User: A tyrosine in a loop, flanked by proline and aspartate, marks a site on bacterial translation initiation factor IF-1 that extends across the neighboring strands. What makes a nanobody better suited to it?

The target sequence: MPKSKPNVIEVEGTVIEALPNAMFKVELANGHRLLAHVSGKMRMNFIRILAGDRVTVELSPYDLTRGRIVYRYK

The starting nanobody: QLQLVESGGGLVQAGGSLRLSCTASGSADAMGWFRQGPGKEREFVAVIFWSDGTTYYVDSVKGRFTISRDNAKNTLYLQMNSLKSEDTAVYYCAAIEKRGFTGTSYWGKGTRVTVSS

Structure prediction before any mutation:
């Protein structure tokens, strides 16, 4: 699990669909759906994300329909 | 466009309580509270998803703040207990109208909370 940052809300979700430009449709456990991009750190480490993967998403403090994928569960 | 009007801010002593309100001009899919302290960036406080009432809080306010709603009045509340000086900030109400995986965010003008020691 990545170390959580203060004042950031991280939630777990499941990737529904990969989109162009490293964007993903993600659905949270409560059914809330959002678009997320992969963090720069994950991109630098060549971490692949596929439909069905469980991920940790940082919610945007500016747009709750947007997030950043910061961790992929095995 | 969705209009949001916050109220309830003020000066309160540490350990005290305050209740913020935010009235929306229409329905929203999710609403939340954010805050920006002096010299700091805007930060998350709490969010509630309107359909099922699911809530999330940042760790720094868990157990002290309670987000709630009144569907009939399109009104969001934030009950703030055990206030600390670090809670001093302008508190903003935010709302989302969703369309599938996207949406439009709306923001209020903010209400100031000052916690004195």
């Amino acid at each position: 699990m990545p170390k959580s940052k203060p004042n950031v809300i991280e939630v777990e979700g499941t990737v529904i669909e990969a989109l162009p430009n490293a964007m993903f449709k993600v659905e949270l456990a409560n059914g809330h759906r959002l678009l997320a991009h992969v963090s720069g750190k994950m991109r630098m480490n060549f971490i692949r994300i596929l439909a069905g993967d469980r991920v940790t998403v940082e919610l945007s403090p500016y747009d709750l329909t947007r997030g950043r994928i910061v961790y992929r569960y095995k | 466009q969705l209009q949001l009007v916050e109220s309830g801010g003020g000066l309160v002593q540490a350990g005290g309580s305050l209740r913020l309100s935010c009235t929306a001009s229409g329905s929203a899919d999710a609403m939340g509270w954010f805050r920006q302290g002096p010299g700091k960036e805007r930060e998350f406080v709490a969010v509630i998803f309107w359909s099922d009432g699911t809530t999330y809080y940042v760790d720094s306010v868990k157990g002290r703040f309670t987000i709630s709603r009144d569907n009939a009045k399109n009104t969001l509340y934030l009950q703030m207990n055990s206030l600390k000086s670090e809670d001093t900030a302008v508190y903003y109400c935010a709302a989302i109208e969703k369309r599938g995986f996207t949406g439009t965010s709306y923001w209020g003008k903010g209400t100031r909370v000052t916690v004195s020691s």

Expert: Structures and outcomes here are computed, not measured, with each effect resting on how a structure predictor rates the interface. At the start, binder Phe34, Arg42, Phe44 and Ile96 meet the target loop around that tyrosine, Tyr62. On the strands, binder Tyr56 lies against target Ile9 and Val11, while binder Phe49, Lys98 and Phe101 cover the target stretch from His32 to Leu35. Each variant is compared with its parent, the best design so far.

User: What does G100Y do? Binder Gly100 only grazes target Arg33.

Expert: It scores below the parent, and the model cannot place it reliably on the target. The glycine may allow a loop shape that a bulky residue disfavors.

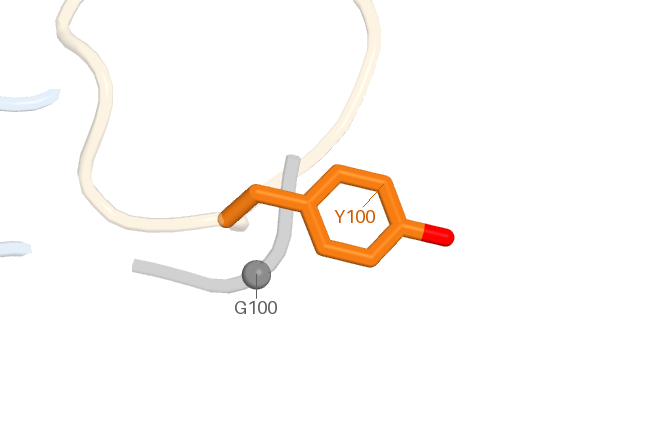
G100Y, with the old residue in gray and the new in orange; target residues, blue in close-ups, are too distant to be drawn here. Each close-up shows one of several predicted models, with close polar atoms joined by dashes; the description keeps to bonds found in a majority of the models.

User: And T55A, where binder Thr55 has no consistent contact with the target?

Expert: The variant scores about level with the parent and is not kept. Alanine finds no steady partner either. Elsewhere, binder Phe101 picks up target Ile16 and binder Ile96 loses target Thr65, apparently with little net effect.

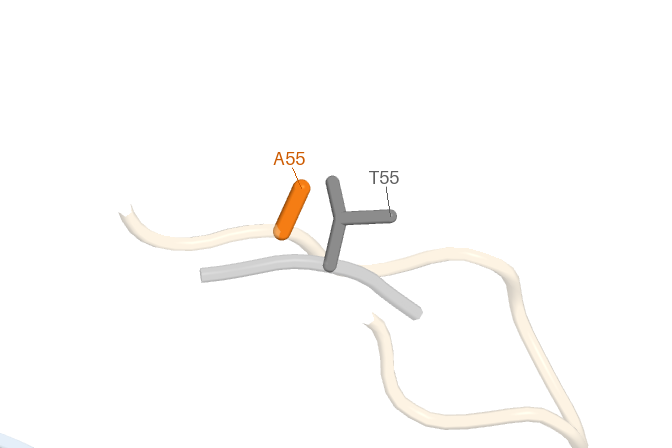
T55A, with no target residue near enough to be drawn.

User: What about D52S+S105Y? Binder Asp52 just brushes target Asn30, and binder Ser105 skims target Tyr62, Asp63 and Leu64.

Expert: The pair is predicted to improve binding, and this variant becomes the parent. Ser52 still only brushes Asn30, but Tyr105 rests against target Pro61, Tyr62 and Asp63 and hydrogen-bonds to the backbone of Pro61, Asp63 and Leu64. The nanobody shifts: its Phe34 reaches target Tyr62, its Phe49 reaches target Leu64, and its Glu43 leaves target Asn7. A ring with a hydroxyl plausibly suits a loop offering both flat surfaces and free backbone groups, though the two edits are not tested separately.

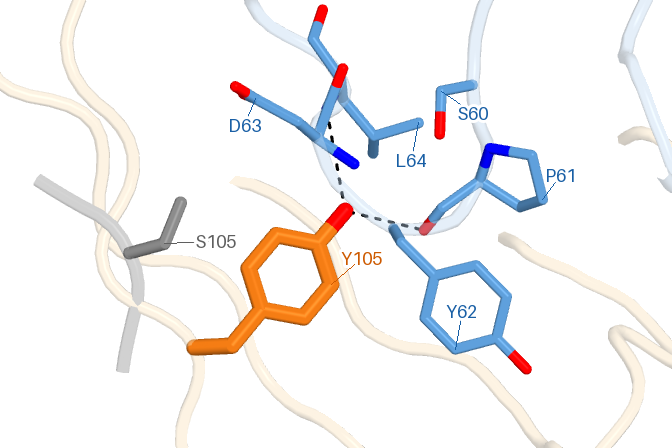
S105Y beside the target loop from Ser60 to Leu64.

User: Binder Phe101 lies against target Lys25, Arg33, Leu34 and Leu35, and its backbone hydrogen-bonds to target Thr65 and Arg66. How does F101K fare?

Expert: It scores far below the parent, with no dependable bound arrangement. Lysine probably loses the ring's nonpolar packing while bringing a positive charge near two positive target side chains.

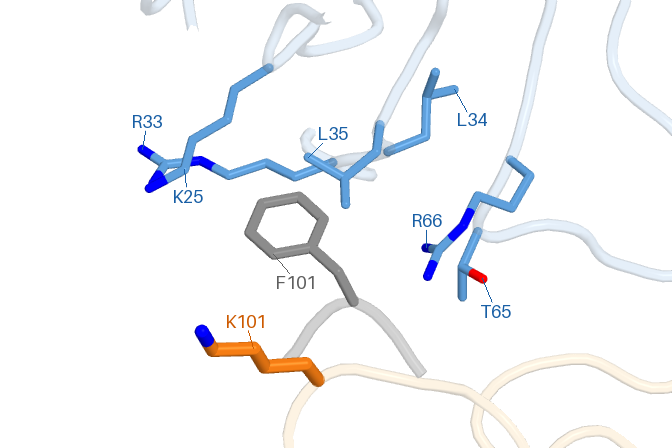
F101K laid onto the parent's pose, with target Lys25, Arg33, Leu34 and Leu35.

User: What happens with V47M? Binder Val47 sits at the edge of contact with target Ile9 and Leu64.

Expert: The edit is predicted to impair binding. Methionine does reach Leu64, but binder Lys98 loses its contact with target Thr65. The longer side chain may unsettle its neighbors more than the added packing is worth.

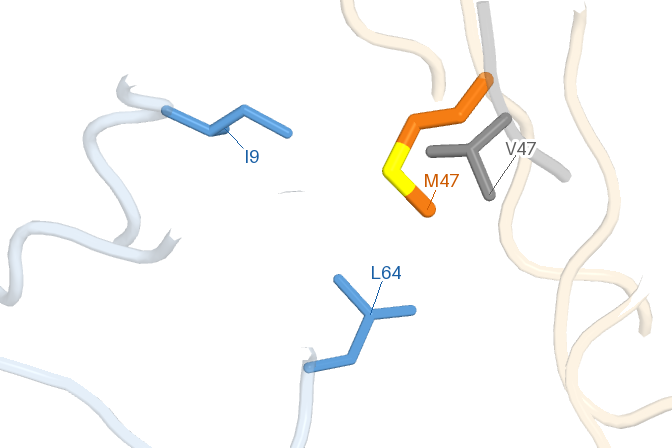
V47M near target Ile9 and Leu64.

User: And Y105N? The binder tyrosine covers target Pro61 to Asp63 and bonds to that loop's backbone.

Expert: This variant scores below the parent. Asparagine hydrogen-bonds to target Asp63 and the Leu64 backbone but no longer covers Pro61 or Tyr62. The nanobody shifts, and its Phe34 and Arg42 lose contacts with target Tyr62. Hydrogen bonds alone seem unable to replace the large ring.

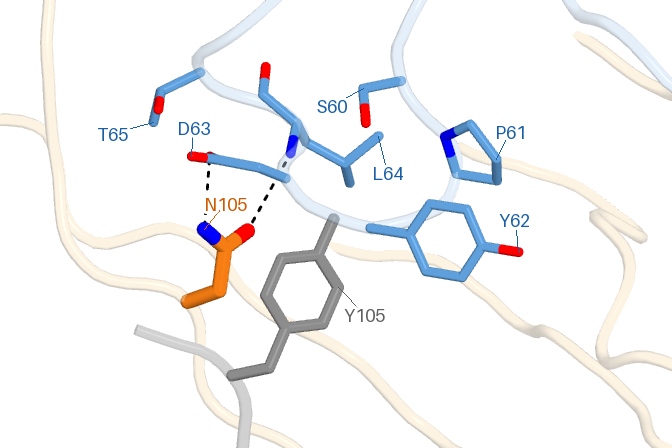
Y105N with the target loop from Ser60 to Thr65.

User: How does Y105T do, replacing the same tyrosine on that loop?

Expert: It too is predicted to impair binding. Threonine makes only glancing contact with target Asp63 and Leu64, and binder Phe34 and Arg42 again lose contacts with target Tyr62. Although binder Phe44 gains some packing, threonine is probably too short to span the loop.

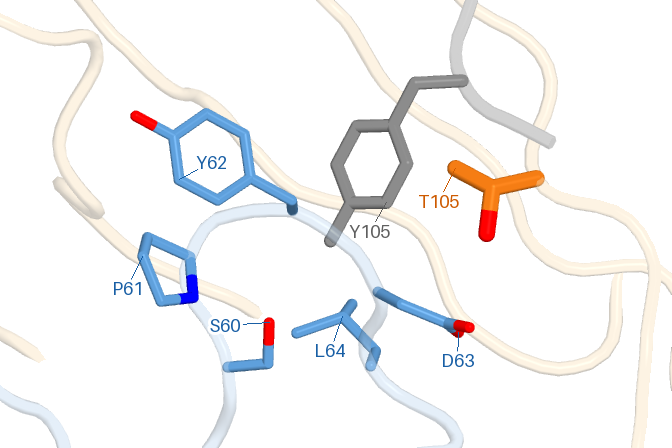
Y105T facing target Pro61, Tyr62, Asp63 and Leu64.

User: What of F101Q, at the ring resting on target Lys25 and Arg33 to Leu35?

Expert: The variant scores far below the parent and cannot be positioned with confidence. Glutamine is neutral, so charge alone is unlikely to explain the lysine result. Loss of a hydrophobic side chain fits both.

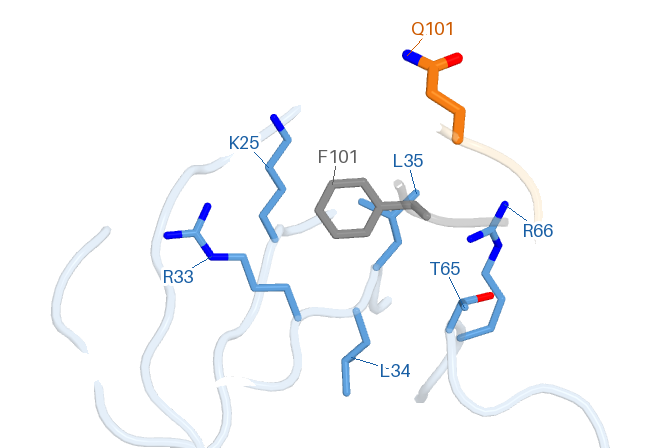
F101Q overlaid on the parent's pose, among target Lys25, Arg33, Leu34 and Leu35.

User: Binder Tyr56 leans on target Ile9 and Val11. What does Y56N do?

Expert: It is predicted to impair binding severely, leaving the docking uncertain. Those two target residues form a nonpolar patch, which a small polar amide probably cannot cover as an aromatic ring does.

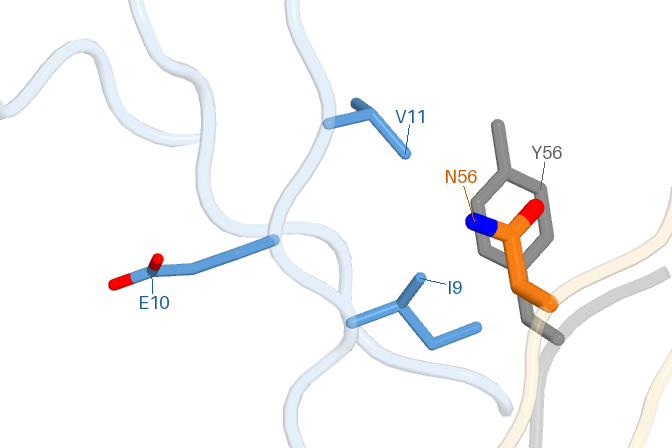
Y56N beside target Ile9, Glu10 and Val11.

User: And K98Y? Binder Lys98 touches target His32 and Thr65 and hydrogen-bonds to the Arg33 backbone.

Expert: That scores below the parent. Tyrosine still touches His32 and Thr65, but bonds to the target Leu64 backbone instead. Some contacts appear elsewhere, while binder Phe34, Phe49 and Phe101 lose links to the target's Tyr62 loop. The ring may be accommodated at its neighbors' expense.

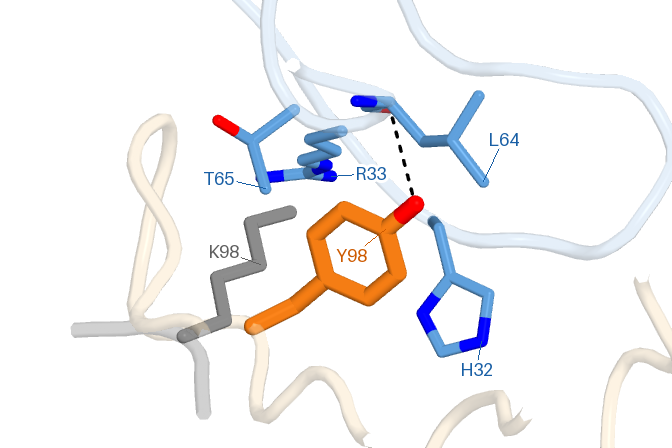
K98Y amid target His32, Arg33, Leu64 and Thr65.

User: What about S52N, where binder Ser52 scarcely reaches target Asn30?

Expert: The edit is predicted to impair binding. Asparagine settles against Asn30 and hydrogen-bonds to its backbone, so the contacts do not explain the result. An added hydrogen bond need not mean a better design.

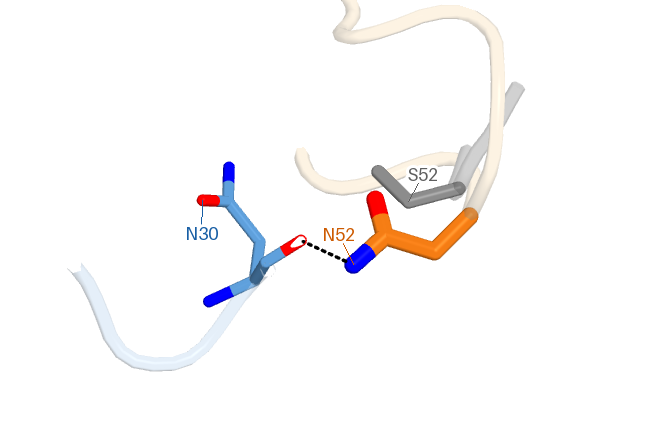
S52N next to target Asn30.

User: How does V47S fare, at the valine lightly touching target Ile9 and Leu64?

Expert: It scores far below the parent, and no reliable pose emerges. Together with the methionine result, this suggests that the position needs a compact nonpolar residue, perhaps to support the binder's surrounding aromatic side chains.

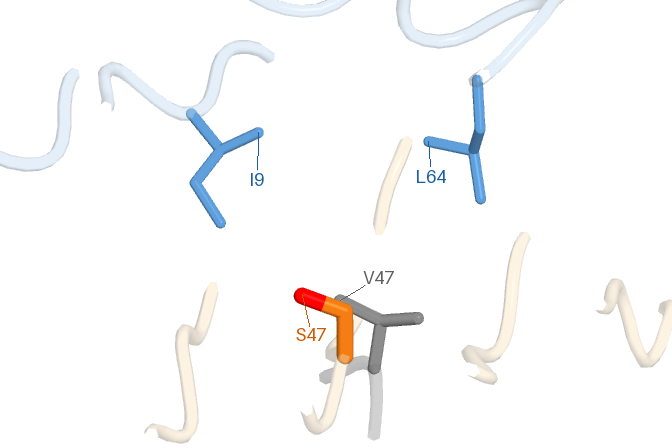
V47S with target Ile9 and Leu64.

User: What does K98Y+Y105R do? The lysine meets target His32, Arg33 and Thr65, and the old tyrosine meets target Pro61 to Leu64.

Expert: The combination is predicted to impair binding greatly, and its placement is uncertain. K98Y alone costs less, so arginine probably adds to the damage, its flexible, charged chain being a poor substitute for the ring.

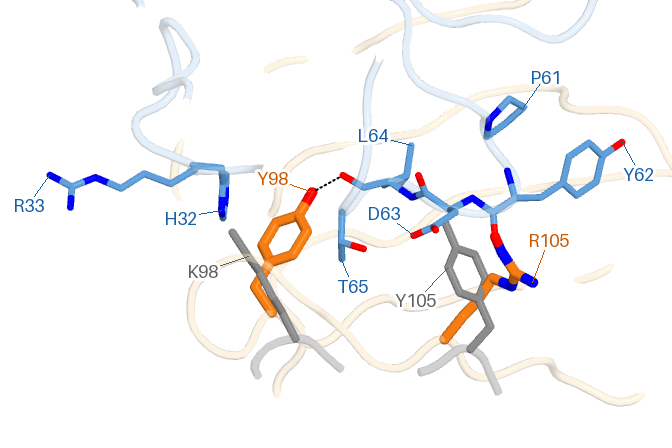
K98Y+Y105R with target His32, Arg33 and the loop from Pro61 to Thr65.

User: And F101L, at the phenylalanine covering target Lys25, Arg33, Leu34 and Leu35?

Expert: It scores below the parent, though the drop is smaller than with lysine or glutamine. Leucine lies against the same residues and keeps the backbone bond to target Arg66, but not the one to Thr65. Hydrophobicity seems to preserve the pose, with the broad ring fitting better.

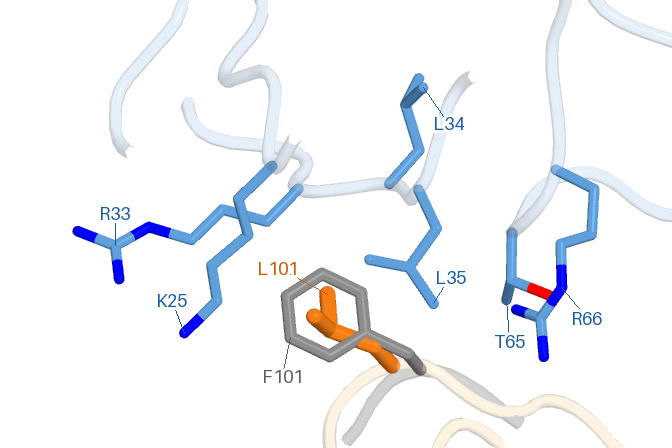
F101L with target Lys25, Arg33 to Leu35, Thr65 and Arg66.

User: Binder Phe49 contacts target His32 and Leu64. What happens with F49Y?

Expert: The variant scores far below the parent, without a trustworthy pose. Tyrosine adds only a hydroxyl, so this spot may lack either the room or a hydrogen-bond partner for it.

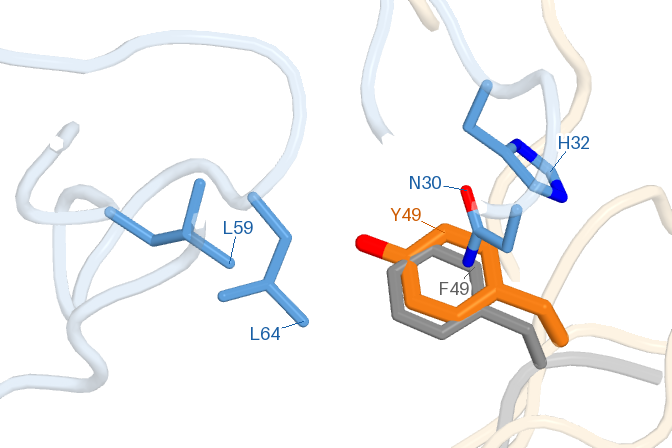
F49Y among target Asn30, His32, Leu59 and Leu64.

User: What about K98I, replacing the lysine that touches target His32 and Thr65 and bonds to the Arg33 backbone?

Expert: It is predicted to improve binding and is carried forward. Isoleucine loses the hydrogen bond and only skims target His32, Leu64 and Thr65, so the contacts offer no clear explanation. Possibly it avoids both lysine's positive charge near target Arg33 and tyrosine's bulk.

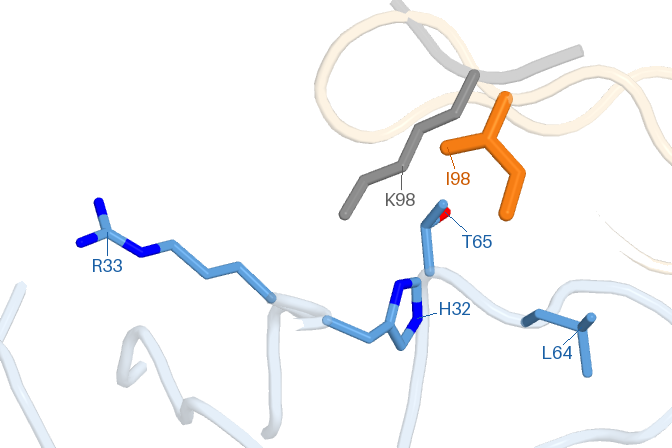
K98I beside target His32, Arg33, Leu64 and Thr65.

User: How does I98V+F101V do? It changes that lightly touching isoleucine and the ring on target Lys25 and Arg33 to Leu35.

Expert: It scores far below the new parent, and the model finds no convincing placement. Shrinking Phe101 is a likely cause, given the other edits there, but neither valine is tested alone.

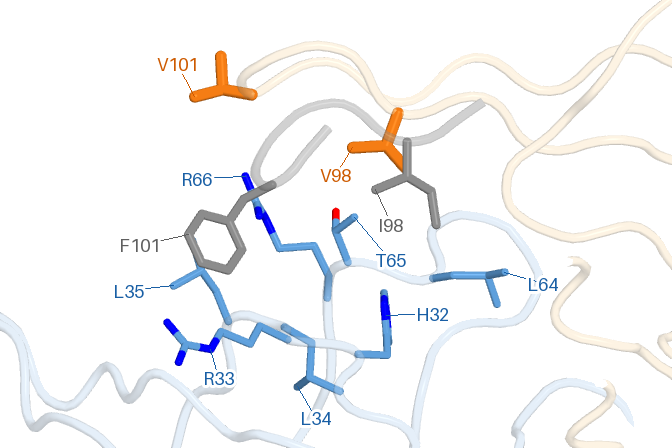
I98V+F101V laid onto the parent's pose, with target His32 to Leu35 and Leu64 to Arg66.

User: And Y105H, at the tyrosine lying along target Pro61 to Leu64?

Expert: Histidine is predicted to impair binding. It stays against target Tyr62 and Asp63 and bonds to the Tyr62 backbone, but loses Pro61 and the original backbone bonds. The smaller ring probably lacks tyrosine's reach.

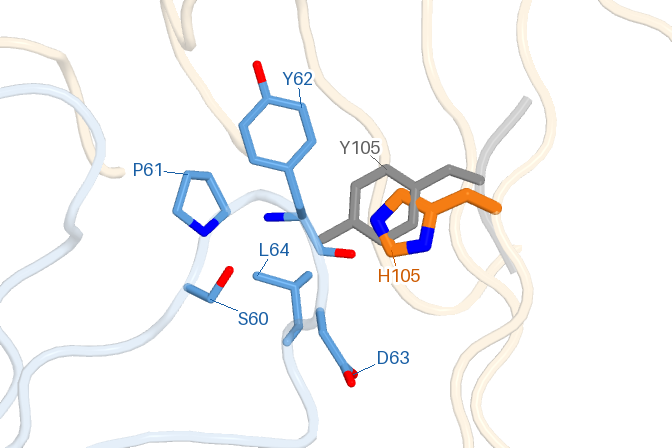
Y105H against the target loop from Ser60 to Leu64.

User: Binder Gly103 makes only faint contact with target Asp63 and Thr65. What does G103S do?

Expert: The variant scores above the parent and replaces it. Serine sits against target Asp63 and hydrogen-bonds to it and to the Leu64 backbone, which binder Tyr105 releases. Binder Ile98 now rests on target His32 and Leu64. A small hydroxyl side chain seems to fit this polar edge, and may also steady the binder's loop.

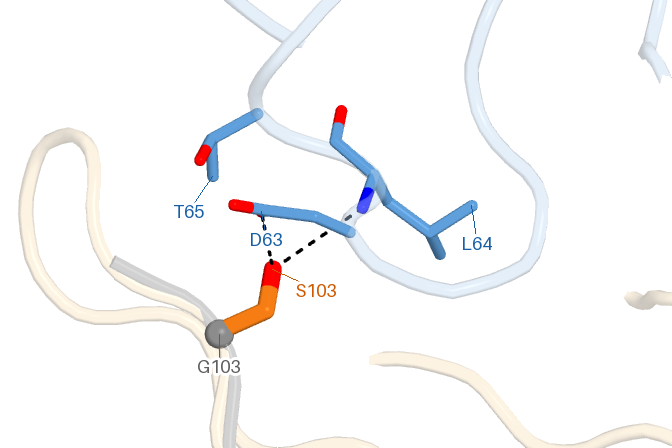
G103S near target Asp63, Leu64 and Thr65.

User: Which design is best overall?

Expert: The one carrying D52S+K98I+G103S+S105Y. It scores far above the start, and its interface is predicted with confidence.

Its sequence: QLQLVESGGGLVQAGGSLRLSCTASGSADAMGWFRQGPGKEREFVAVIFWSSGTTYYVDSVKGRFTISRDNAKNTLYLQMNSLKSEDTAVYYCAAIEIRGFTSTYYWGKGTRVTVSS

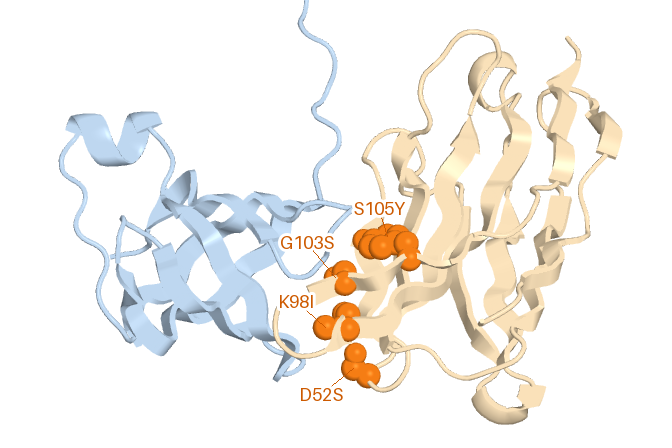
The final complex, with the target in pale blue, the binder in pale orange and side chains that differ from the start as orange spheres.

User: So what does this target want from a binder?

Expert: On the target's strands, the predictions favor broad hydrophobic cover: binder Phe101 over target Lys25 and Arg33 to Leu35, binder Tyr56 on target Ile9 and Val11, and binder Phe49 bridging target His32 and the loop's Leu64. Compact nonpolar residues, Val47 and Ile98, are preferred beside these binder rings.

At the target loop from Pro61 to Leu64, they favor packing combined with hydrogen bonds, supplied by binder Tyr105 and Ser103. Binder Phe34, Arg42, Phe44, Ile96 and Trp107 also line that loop, though no edit tests them.

On the binder, the predictions argue against polar or smaller residues at 101, a small amide at 56, a hydroxyl at 49, a longer or polar residue at 47, and shorter substitutes for Tyr105. They also disfavor tyrosine at 98 or 100 and asparagine at 52. Across this site, a side chain's size and polarity appear to be a better guide to predicted binding than whether it adds a contact.